# Nanobody design against an actinomycete SEC-C motif-containing protein

The starting design is a 120-residue nanobody that sits against a SEC-C motif-containing protein from Actinomycetes, possibly a single domain of it. All structures and binding effects described here are computed, and none has been measured.

Target sequence: MHRGEETAETAVRLMRSRFSAFAVEDEAYLLATWHPATRPERIGFDDGTRWTRLEVVRTEGGGPEDDRGLVEFRAHYLAGTEPGEMHEVSRFVRHDGRWVYVRGKVS

Starting nanobody: QVQLQESGGGLVQAGGSLRLSCAASGSIRNLARIGWYRQAPGKQRELLASIIPFGIKVYADSVKDRFTISRDNAKNTVYLQINSLKPEDTAVYYCNSGRDWYNSDDGDYWGQGTQVTVSS

A model of the two together, with the target as the first chain:
């Protein structure tokens, strides 16, 4: 559960908190941590997908003193009983002093 | 390779509803983006709704209160429910999938389209 944090110190911490938010369908948190230029007005969640584990593959930048970062990860899920994974590189930036998600590329 | 086939269009009275379907070859859970566009005669193709990574559903402002995108992973199919239809919704509706969801139009896969005609 990602409650109690005002801002993540690193892009990786933000990514982990957002993964938790996807798993519990916390729309407000996801929108609040999304860069305004790419943020949708509202979001819906896919029924029948259960996000189970985040595997961080690598990072580039995204540390406490950085303004930009990339996080490459595999997000594991169950679709019904069928396991699957999504492999993405997510881009994060510091916006108004806070790490926010910008966009990702799925591979 | 991804192949997309739309269905569910037709003639409908104003105020009516249709459910459009987009059947995909290959798993749609692995697609970076899959969504719906439409094009009326003499107009540019416009984005209506899409599903992006983590299954996030996004909508164009023009349709956000009337259209709903969904998917059924078991049937490898994406749907667009289109409600409260108006004559100006008359168009060919296309399913689209992007390999790189940053670049939504380049290298995309498109279906052949399904006609929706709304009569007054």
């Amino acid at each position: 559960m990602h409650r109690g944090e005002e801002t993540a110190e690193t892009a990786v911490r933000l990514m982990r908190s957002r993964f938790s938010a996807f798993a519990v369908e916390d729309e407000a948190y996801l929108l609040a941590t999304w860069h305004p230029a790419t943020r949708p007005e509202r979001i819906g969640f896919d029924d029948g997908t259960r996000w189970t584990r985040l595997e961080v593959v690598r990072t580039e930048g995204g540390g406490p003193e950085d303004d930009r970062g990339l996080v490459e990860f595999r997000a594991h899920y169950l679709a019904g009983t069928e396991p699957g994974e999504m492999h993405e590189v997510s881009r994060f930036v510091r916006h108004d002093g806070r790490w926010v998600y910008v966009r990702g590329k799925v591979s | 390779q991804v192949q997309l086939q739309e269905s569910g269009g037709g003639l409908v009275q104003a105020g009516g509803s249709l459910r459009l379907s987009c059947a995909a070859s290959g798993s749609i859970r692995n697609l970076a983006r899959i969504g719906w566009y439409r094009q009326a005669p003499g107009k540019q193709r416009e984005l209506l709704a899409s599903i992006i990574p983590f299954g996030i559903k996004v909508y164009a402002d023009s349709v956000k209160d009337r259209f709903t995108i969904s998917r059924d992973n078991a049937k490898n199919t994406v749907y667009l429910q289109i409600n409260s239809l108006k004559p100006e919704d008359t168009a060919v509706y296309y399913c689209n999938s992007g390999r790189d969801w940053y670049n939504s139009d380049d290298g995309d896969y498109w279906g052949q389209g399904t006609q929706v005609t709304v009569s007054s």

Numbering runs sequentially along each chain and follows no antibody scheme. The nanobody's CDR2 reaches into a largely aromatic pocket, where its Phe54 meets the target's Met15, Phe19, Phe22, Trp51, Phe73, Ala75 and Met86. Next to it, the nanobody's Ile56 rests on target Phe22, Ile43 and Phe45, and its Lys57 makes a backbone hydrogen bond with target Gly44.

CDR1 touches the target's Val106, while Trp101 of CDR3 lies against the target's Tyr101, Arg103 and Gly104. Framework residues Lys64 and Arg71 form salt bridges with target Glu41 and Asp46, respectively. Every edit is made in the nanobody, and each mutant is built on and compared with the best design so far.

## CDR2 and the pocket around target Phe22

The mutant with R29K, I52V and I56R ranks far lower than the starting design. No reliable pose emerges, so its contacts are unknown. Originally, Arg29 in CDR1 only grazes the target, Ile52 rests on target Trp34, and Ile56 covers a hydrophobic patch. Burying a charged arginine there could be costly, though the edits cannot be judged separately.

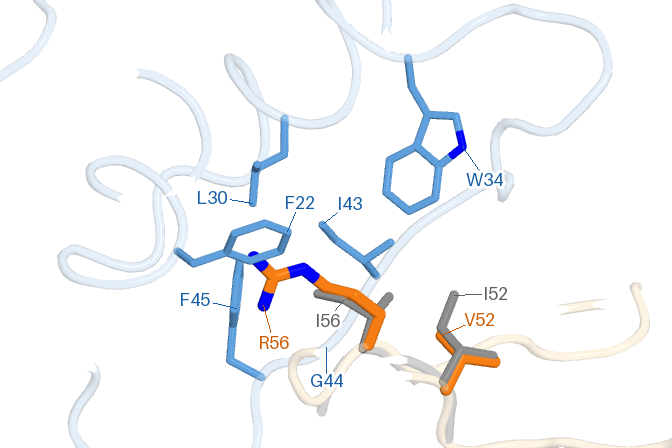
I56R and I52V, laid onto the starting pose near target Phe22, Trp34 and Phe45, with old side chains gray, new ones orange and target residues blue. Each close-up shows one of several predicted models, with close polar atoms joined by dashes; only those that persist from model to model count as bonds in the text.

Combining P53M, K57W and D100E is predicted to be harmful, and the mutant's placement is uncertain. Pro53 normally lies on target Met86, Glu88 and Val106, Lys57 pairs with target Gly44, and Asp100 in CDR3 just brushes target Lys105. All three replacements are larger, so crowding is one possible cause.

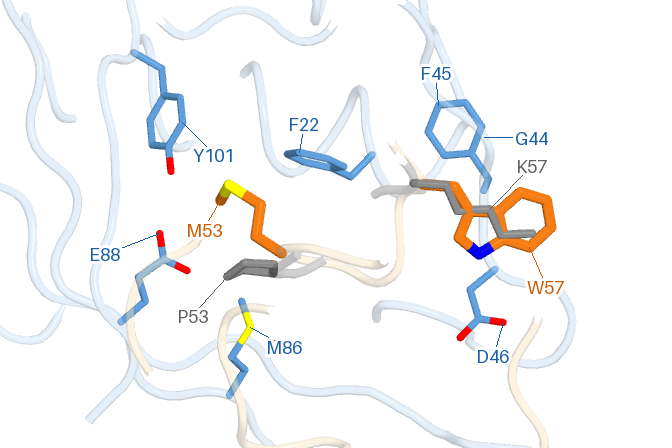
K57W and P53M, with target Gly44, Phe45, Met86 and Glu88.

I56Q, K57D and W101I together give a much poorer predicted binder, with no dependable pose. Glutamine brings a polar group to the patch that Ile56 covers, aspartate puts a negative charge near target Asp46, and isoleucine lacks the broad ring that Trp101 lays against target Tyr101 and Arg103. Any of these could contribute.

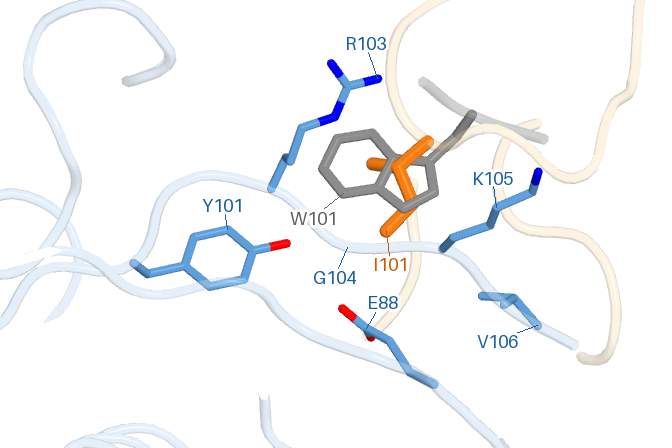
W101I beside target Tyr101, Arg103 and Gly104.

P53R alone ranks lower and leaves the pose unresolved. Although target Glu88 offers a possible charge partner, arginine may be too long for the space that proline fills against target Met86 and Val106. Losing the proline ring may also loosen the backbone just before Phe54.

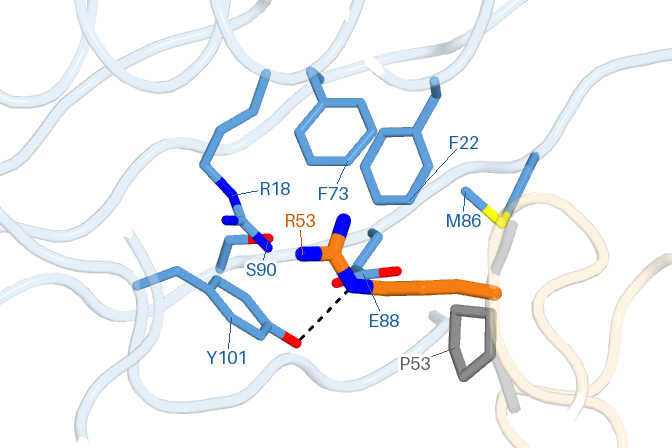
P53R near target Met86 and Glu88.

With I52P, V58T and Y102F, the nanobody is expected to be a far weaker binder, and it cannot be placed with confidence. The original residues touch target Trp34, Pro40 and Arg103, respectively. Proline could distort CDR2, threonine makes a nonpolar contact more polar, and phenylalanine drops a hydroxyl, but their shares of the loss are unknown.

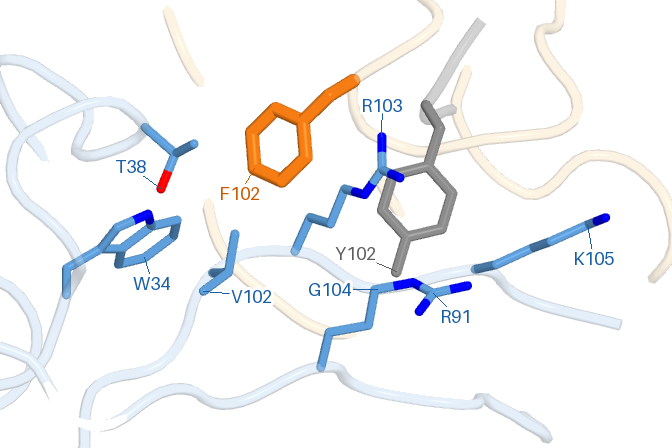
Y102F near target Thr38 and Arg103.

The combination of F54L, D100Y and Y102R is predicted to be very harmful and yields no trustworthy pose. Leucine would probably fill the aromatic pocket less fully than Phe54 does. In CDR3, tyrosine adds bulk at a marginal contact, and arginine brings a like charge toward target Arg103, so the pocket edit need not be the only cause.

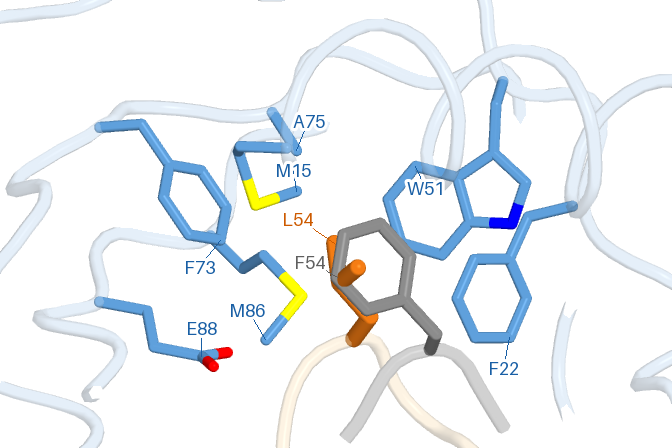
F54L among target Met15, Phe22, Trp51, Phe73 and Met86.

## The target's edge from Gly44 to Asp46

K57L ranks far higher than the starting design and becomes the best design so far. Lysine touches only target Gly44, whereas leucine keeps that backbone hydrogen bond and also lies against target Phe45 and Asp46. A branched, nonpolar side chain seems to cover this edge better. The gain comes even though framework Lys64 loses its packing on target Glu41 and its hydrogen bond with target Arg42.

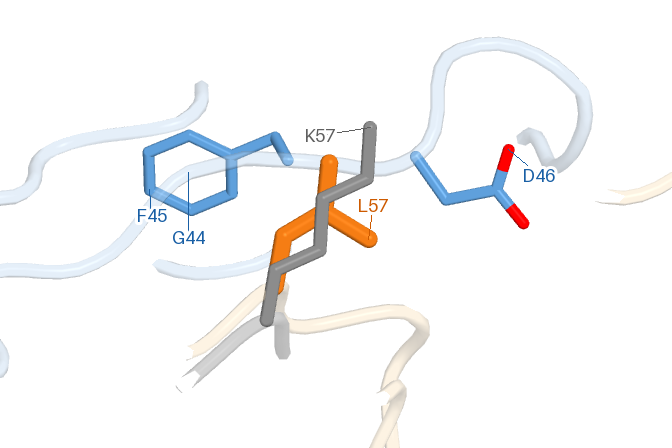
K57L against target Gly44, Phe45 and Asp46.

Adding N30E, G55Y and N103T makes a far poorer predicted binder. Gly55 of CDR2 has a backbone hydrogen bond with target Asp46, which tyrosine trades for packing on target Phe45 and Asp46. In CDR1, glutamate loses the hydrogen bond from Asn30 to target Tyr77. In CDR3, Thr103 gives up a faint contact, and Trp101 loses its packing on target Trp34 and its hydrogen bond to target Tyr101.

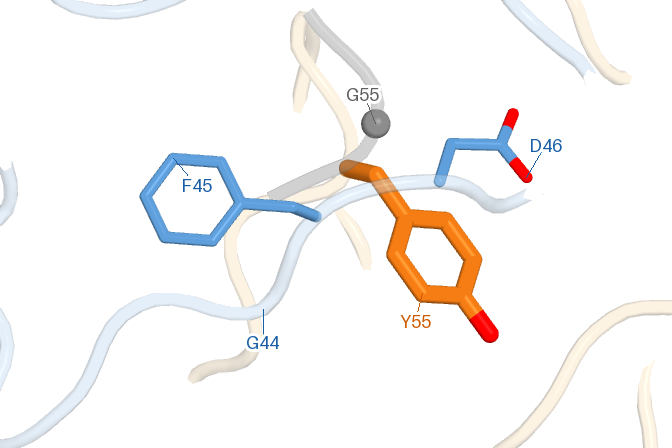
G55Y in the triple mutant, beside target Gly44, Phe45 and Asp46.

G55Y by itself also ranks far lower, so this edit is enough for a large predicted loss. Here the ring lies on target Phe22 and Trp51, but the backbone bond to target Asp46 is again missing. The nanobody's Pro53 also leaves target Met86, and its Trp101 loses the bond to target Tyr101. Glycine probably allows a close approach or a turn shape that tyrosine cannot match.

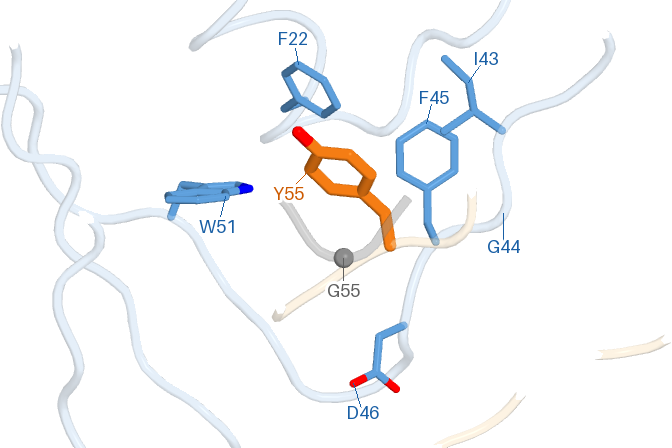
G55Y alone, with target Phe22, Asp46 and Trp51.

The mutant carrying R29F, L57K and V58I is expected to be a much weaker binder. Returning to lysine forfeits the packing on target Phe45 and Asp46, reversing the earlier gain, and the nanobody's Ile56 also leaves Phe45. Phe29 only skims target Tyr77, on which Arg29 packs in the best design so far, while Ile58 meets target Pro40 as valine does. The reversion is a likely contributor.

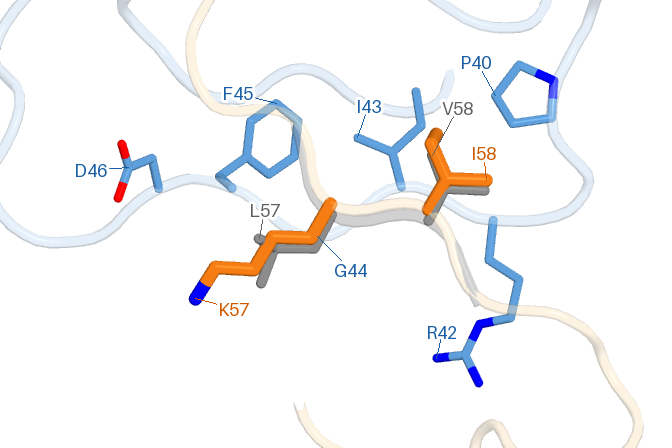
L57K and V58I along target Pro40, Gly44, Phe45 and Asp46.

I52F, L57I and Y102V are jointly predicted to be strongly harmful. Ile57 preserves leucine's contacts, but Phe52 fails to keep the packing on target Trp34. Val102 hardly reaches target Arg103, whereas tyrosine lies on both Thr38 and Arg103. These losses point toward positions 52 and 102, without clearing the isoleucine at 57.

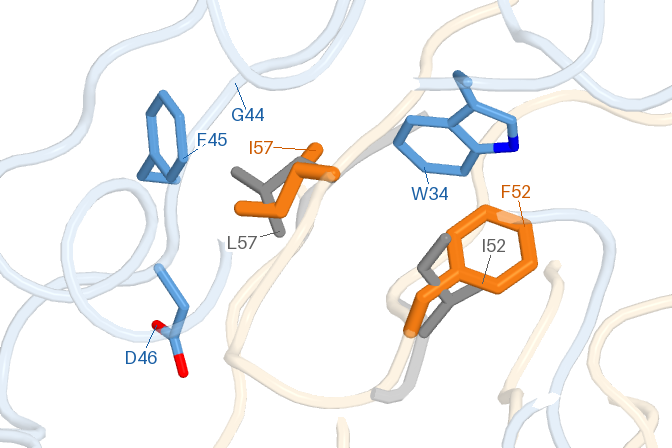
L57I and I52F, with target Trp34, Gly44, Phe45 and Asp46.

## CDR1, CDR3 and their CDR2 neighbors

R29V gives a better predicted binder and is carried forward with K57L. Valine packs on target Tyr77 as arginine does, and the backbone of the nanobody's Phe54 gains a hydrogen bond to target Trp51. A short, uncharged side chain may supply the same contact with less flexibility to lose, while letting CDR2 settle into the pocket.

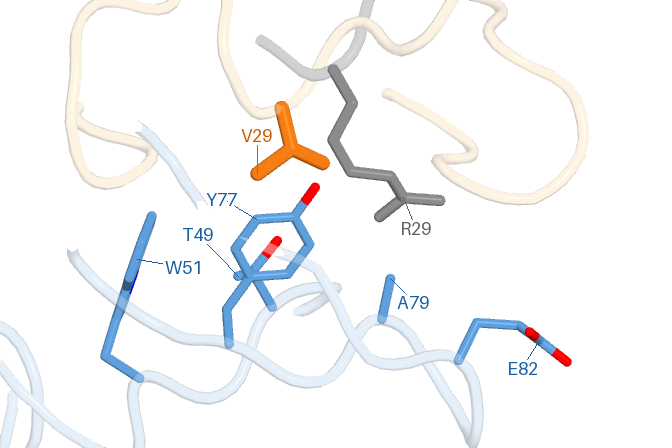
R29V near target Trp51, Tyr77 and Ala79.

The set N30A, A32G and R99K ranks higher, and all three edits join the best design so far. Ala30 sits on target Met86, which asparagine only grazes at this stage, while Gly32 gives up most of the contact with target Val106. In CDR3, Arg99's hydrogen bond to the Val106 backbone gives way to a backbone-to-backbone bond from Lys99, which also packs on target Lys105 and Val106. Smaller CDR1 side chains may allow a closer fit, but no single edit can be credited.

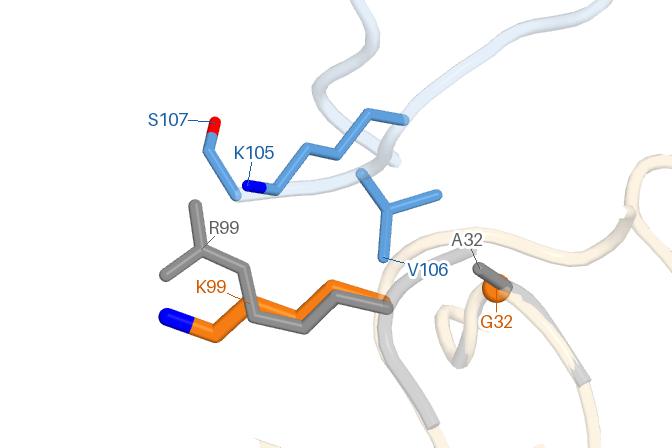
R99K and A32G beside target Lys105, Val106 and Ser107.

A30G with I56F and L57G is expected to bind far more weakly. Gly30 loses target Met86, and Gly57 loses both the backbone bond to target Gly44 and leucine's packing. Phe56 spreads onto target Trp34, Pro40 and Gly44 but leaves Phe45. The backbone bonds of the nanobody's Phe54 and Gly55 also disappear, suggesting that CDR2 has shifted out of its seat.

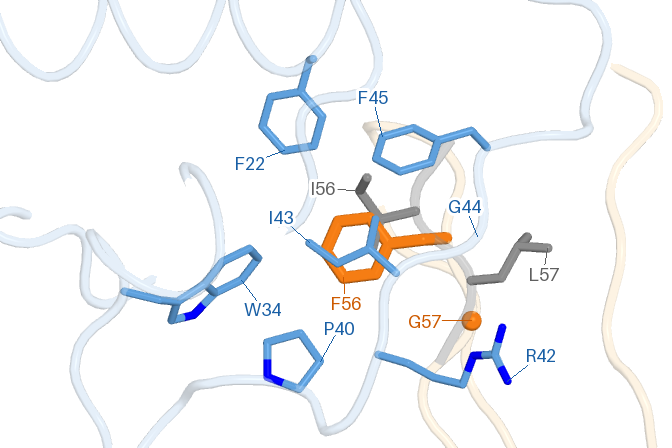
I56F and L57G among target Phe22, Trp34, Pro40, Gly44 and Phe45.

D100E in CDR3 is predicted to be harmful. Aspartate makes only glancing contact with target Gly104 and Lys105, whereas the longer glutamate forms a salt bridge with target Arg103 and packs on Lys105. These contacts do not explain the drop, and they show that an added salt bridge need not improve a design.

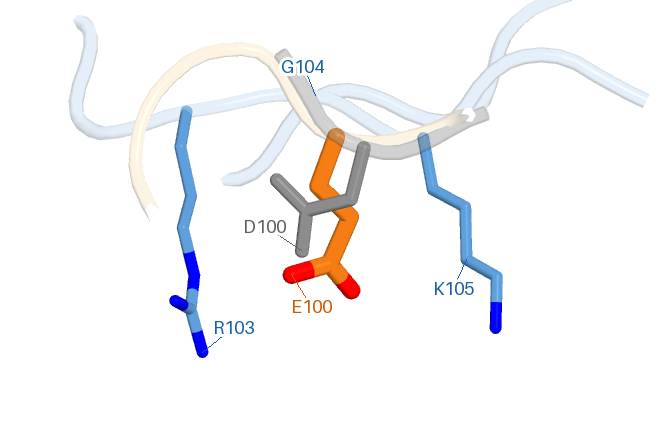
D100E with target Arg103, Gly104 and Lys105.

## Nanobody position 57 beside target Phe45

L57Y ranks far lower than the best design so far. Tyrosine keeps the backbone bond to target Gly44 and adds a hydrogen bond to Asp46, but no longer packs on Phe45. Elsewhere, the nanobody's Ala30 leaves target Met86, its Pro53 leaves Glu88, and its Phe54 loses the bond to Trp51. The larger ring appears to fit this edge poorly and to disturb the neighboring contacts.

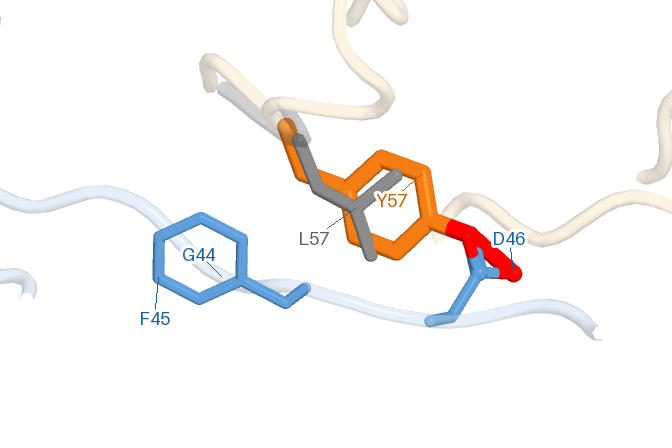
L57Y against target Gly44, Phe45 and Asp46.

L57P produces a much poorer predicted binder. Proline has no backbone NH to donate, and the hydrogen bond with target Gly44 is lost, along with packing on Phe45 and Asp46. The backbone bonds from the nanobody's Phe54 and Gly55 go too. Its Ile56 picks up target Trp34 and Pro40, which suggests a displaced loop.

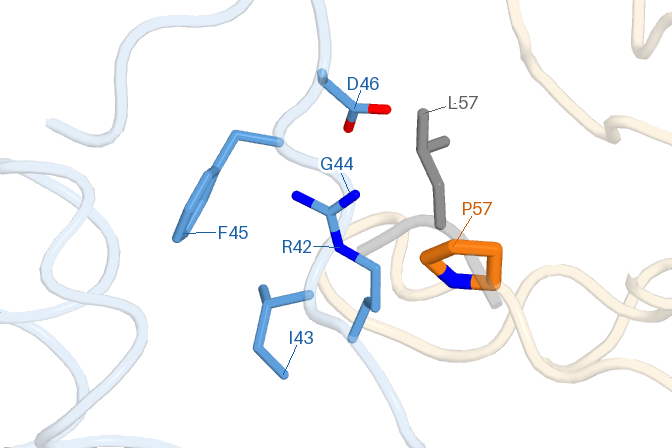
L57P beside target Ile43, Gly44, Phe45 and Asp46.

## The complete interface

The best design overall carries R29V, N30A, A32G, K57L and R99K. It ranks far higher than the start, and its interface is predicted with confidence.

Final nanobody: QVQLQESGGGLVQAGGSLRLSCAASGSIVALGRIGWYRQAPGKQRELLASIIPFGILVYADSVKDRFTISRDNAKNTVYLQINSLKPEDTAVYYCNSGKDWYNSDDGDYWGQGTQVTVSS

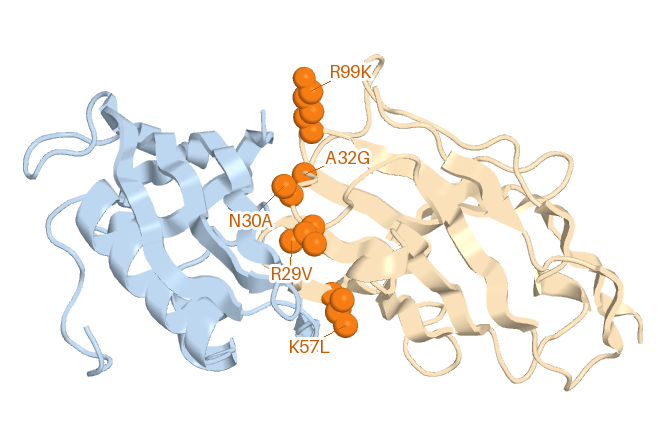
The final complex, with the target pale blue, the nanobody pale orange and side chains that differ from the start as orange spheres.

The predictions favor a hydrophobic CDR2 whose backbone pairs with the target's edge. The nanobody's Phe54 fills the aromatic pocket, with compact Pro53 and aliphatic Ile52, Ile56 and Val58 around it, although only position 53 among these is tested alone. The clearest preferences are for glycine at 55, which bonds to target Asp46, and leucine at 57, which bonds to target Gly44 while covering Phe45.

Around this core, the predictions favor small nonpolar CDR1 residues, with Val29 on target Tyr77 and Ala30 on target Met86. Ala30, Gly32 and Lys99 are supported only as a set. In CDR3, Lys99 pairs with target Val106, and the aromatic Trp101 and Tyr102 cover the surface around target Thr38 and Arg103.

In the nanobody, the predictions argue against arginine at 53, tyrosine at 55, lysine, tyrosine or proline at 57, and glutamate at 100. They do not reward an extra polar bond or a wider contact when it costs CDR2 its backbone pairing or its packing on target Phe45.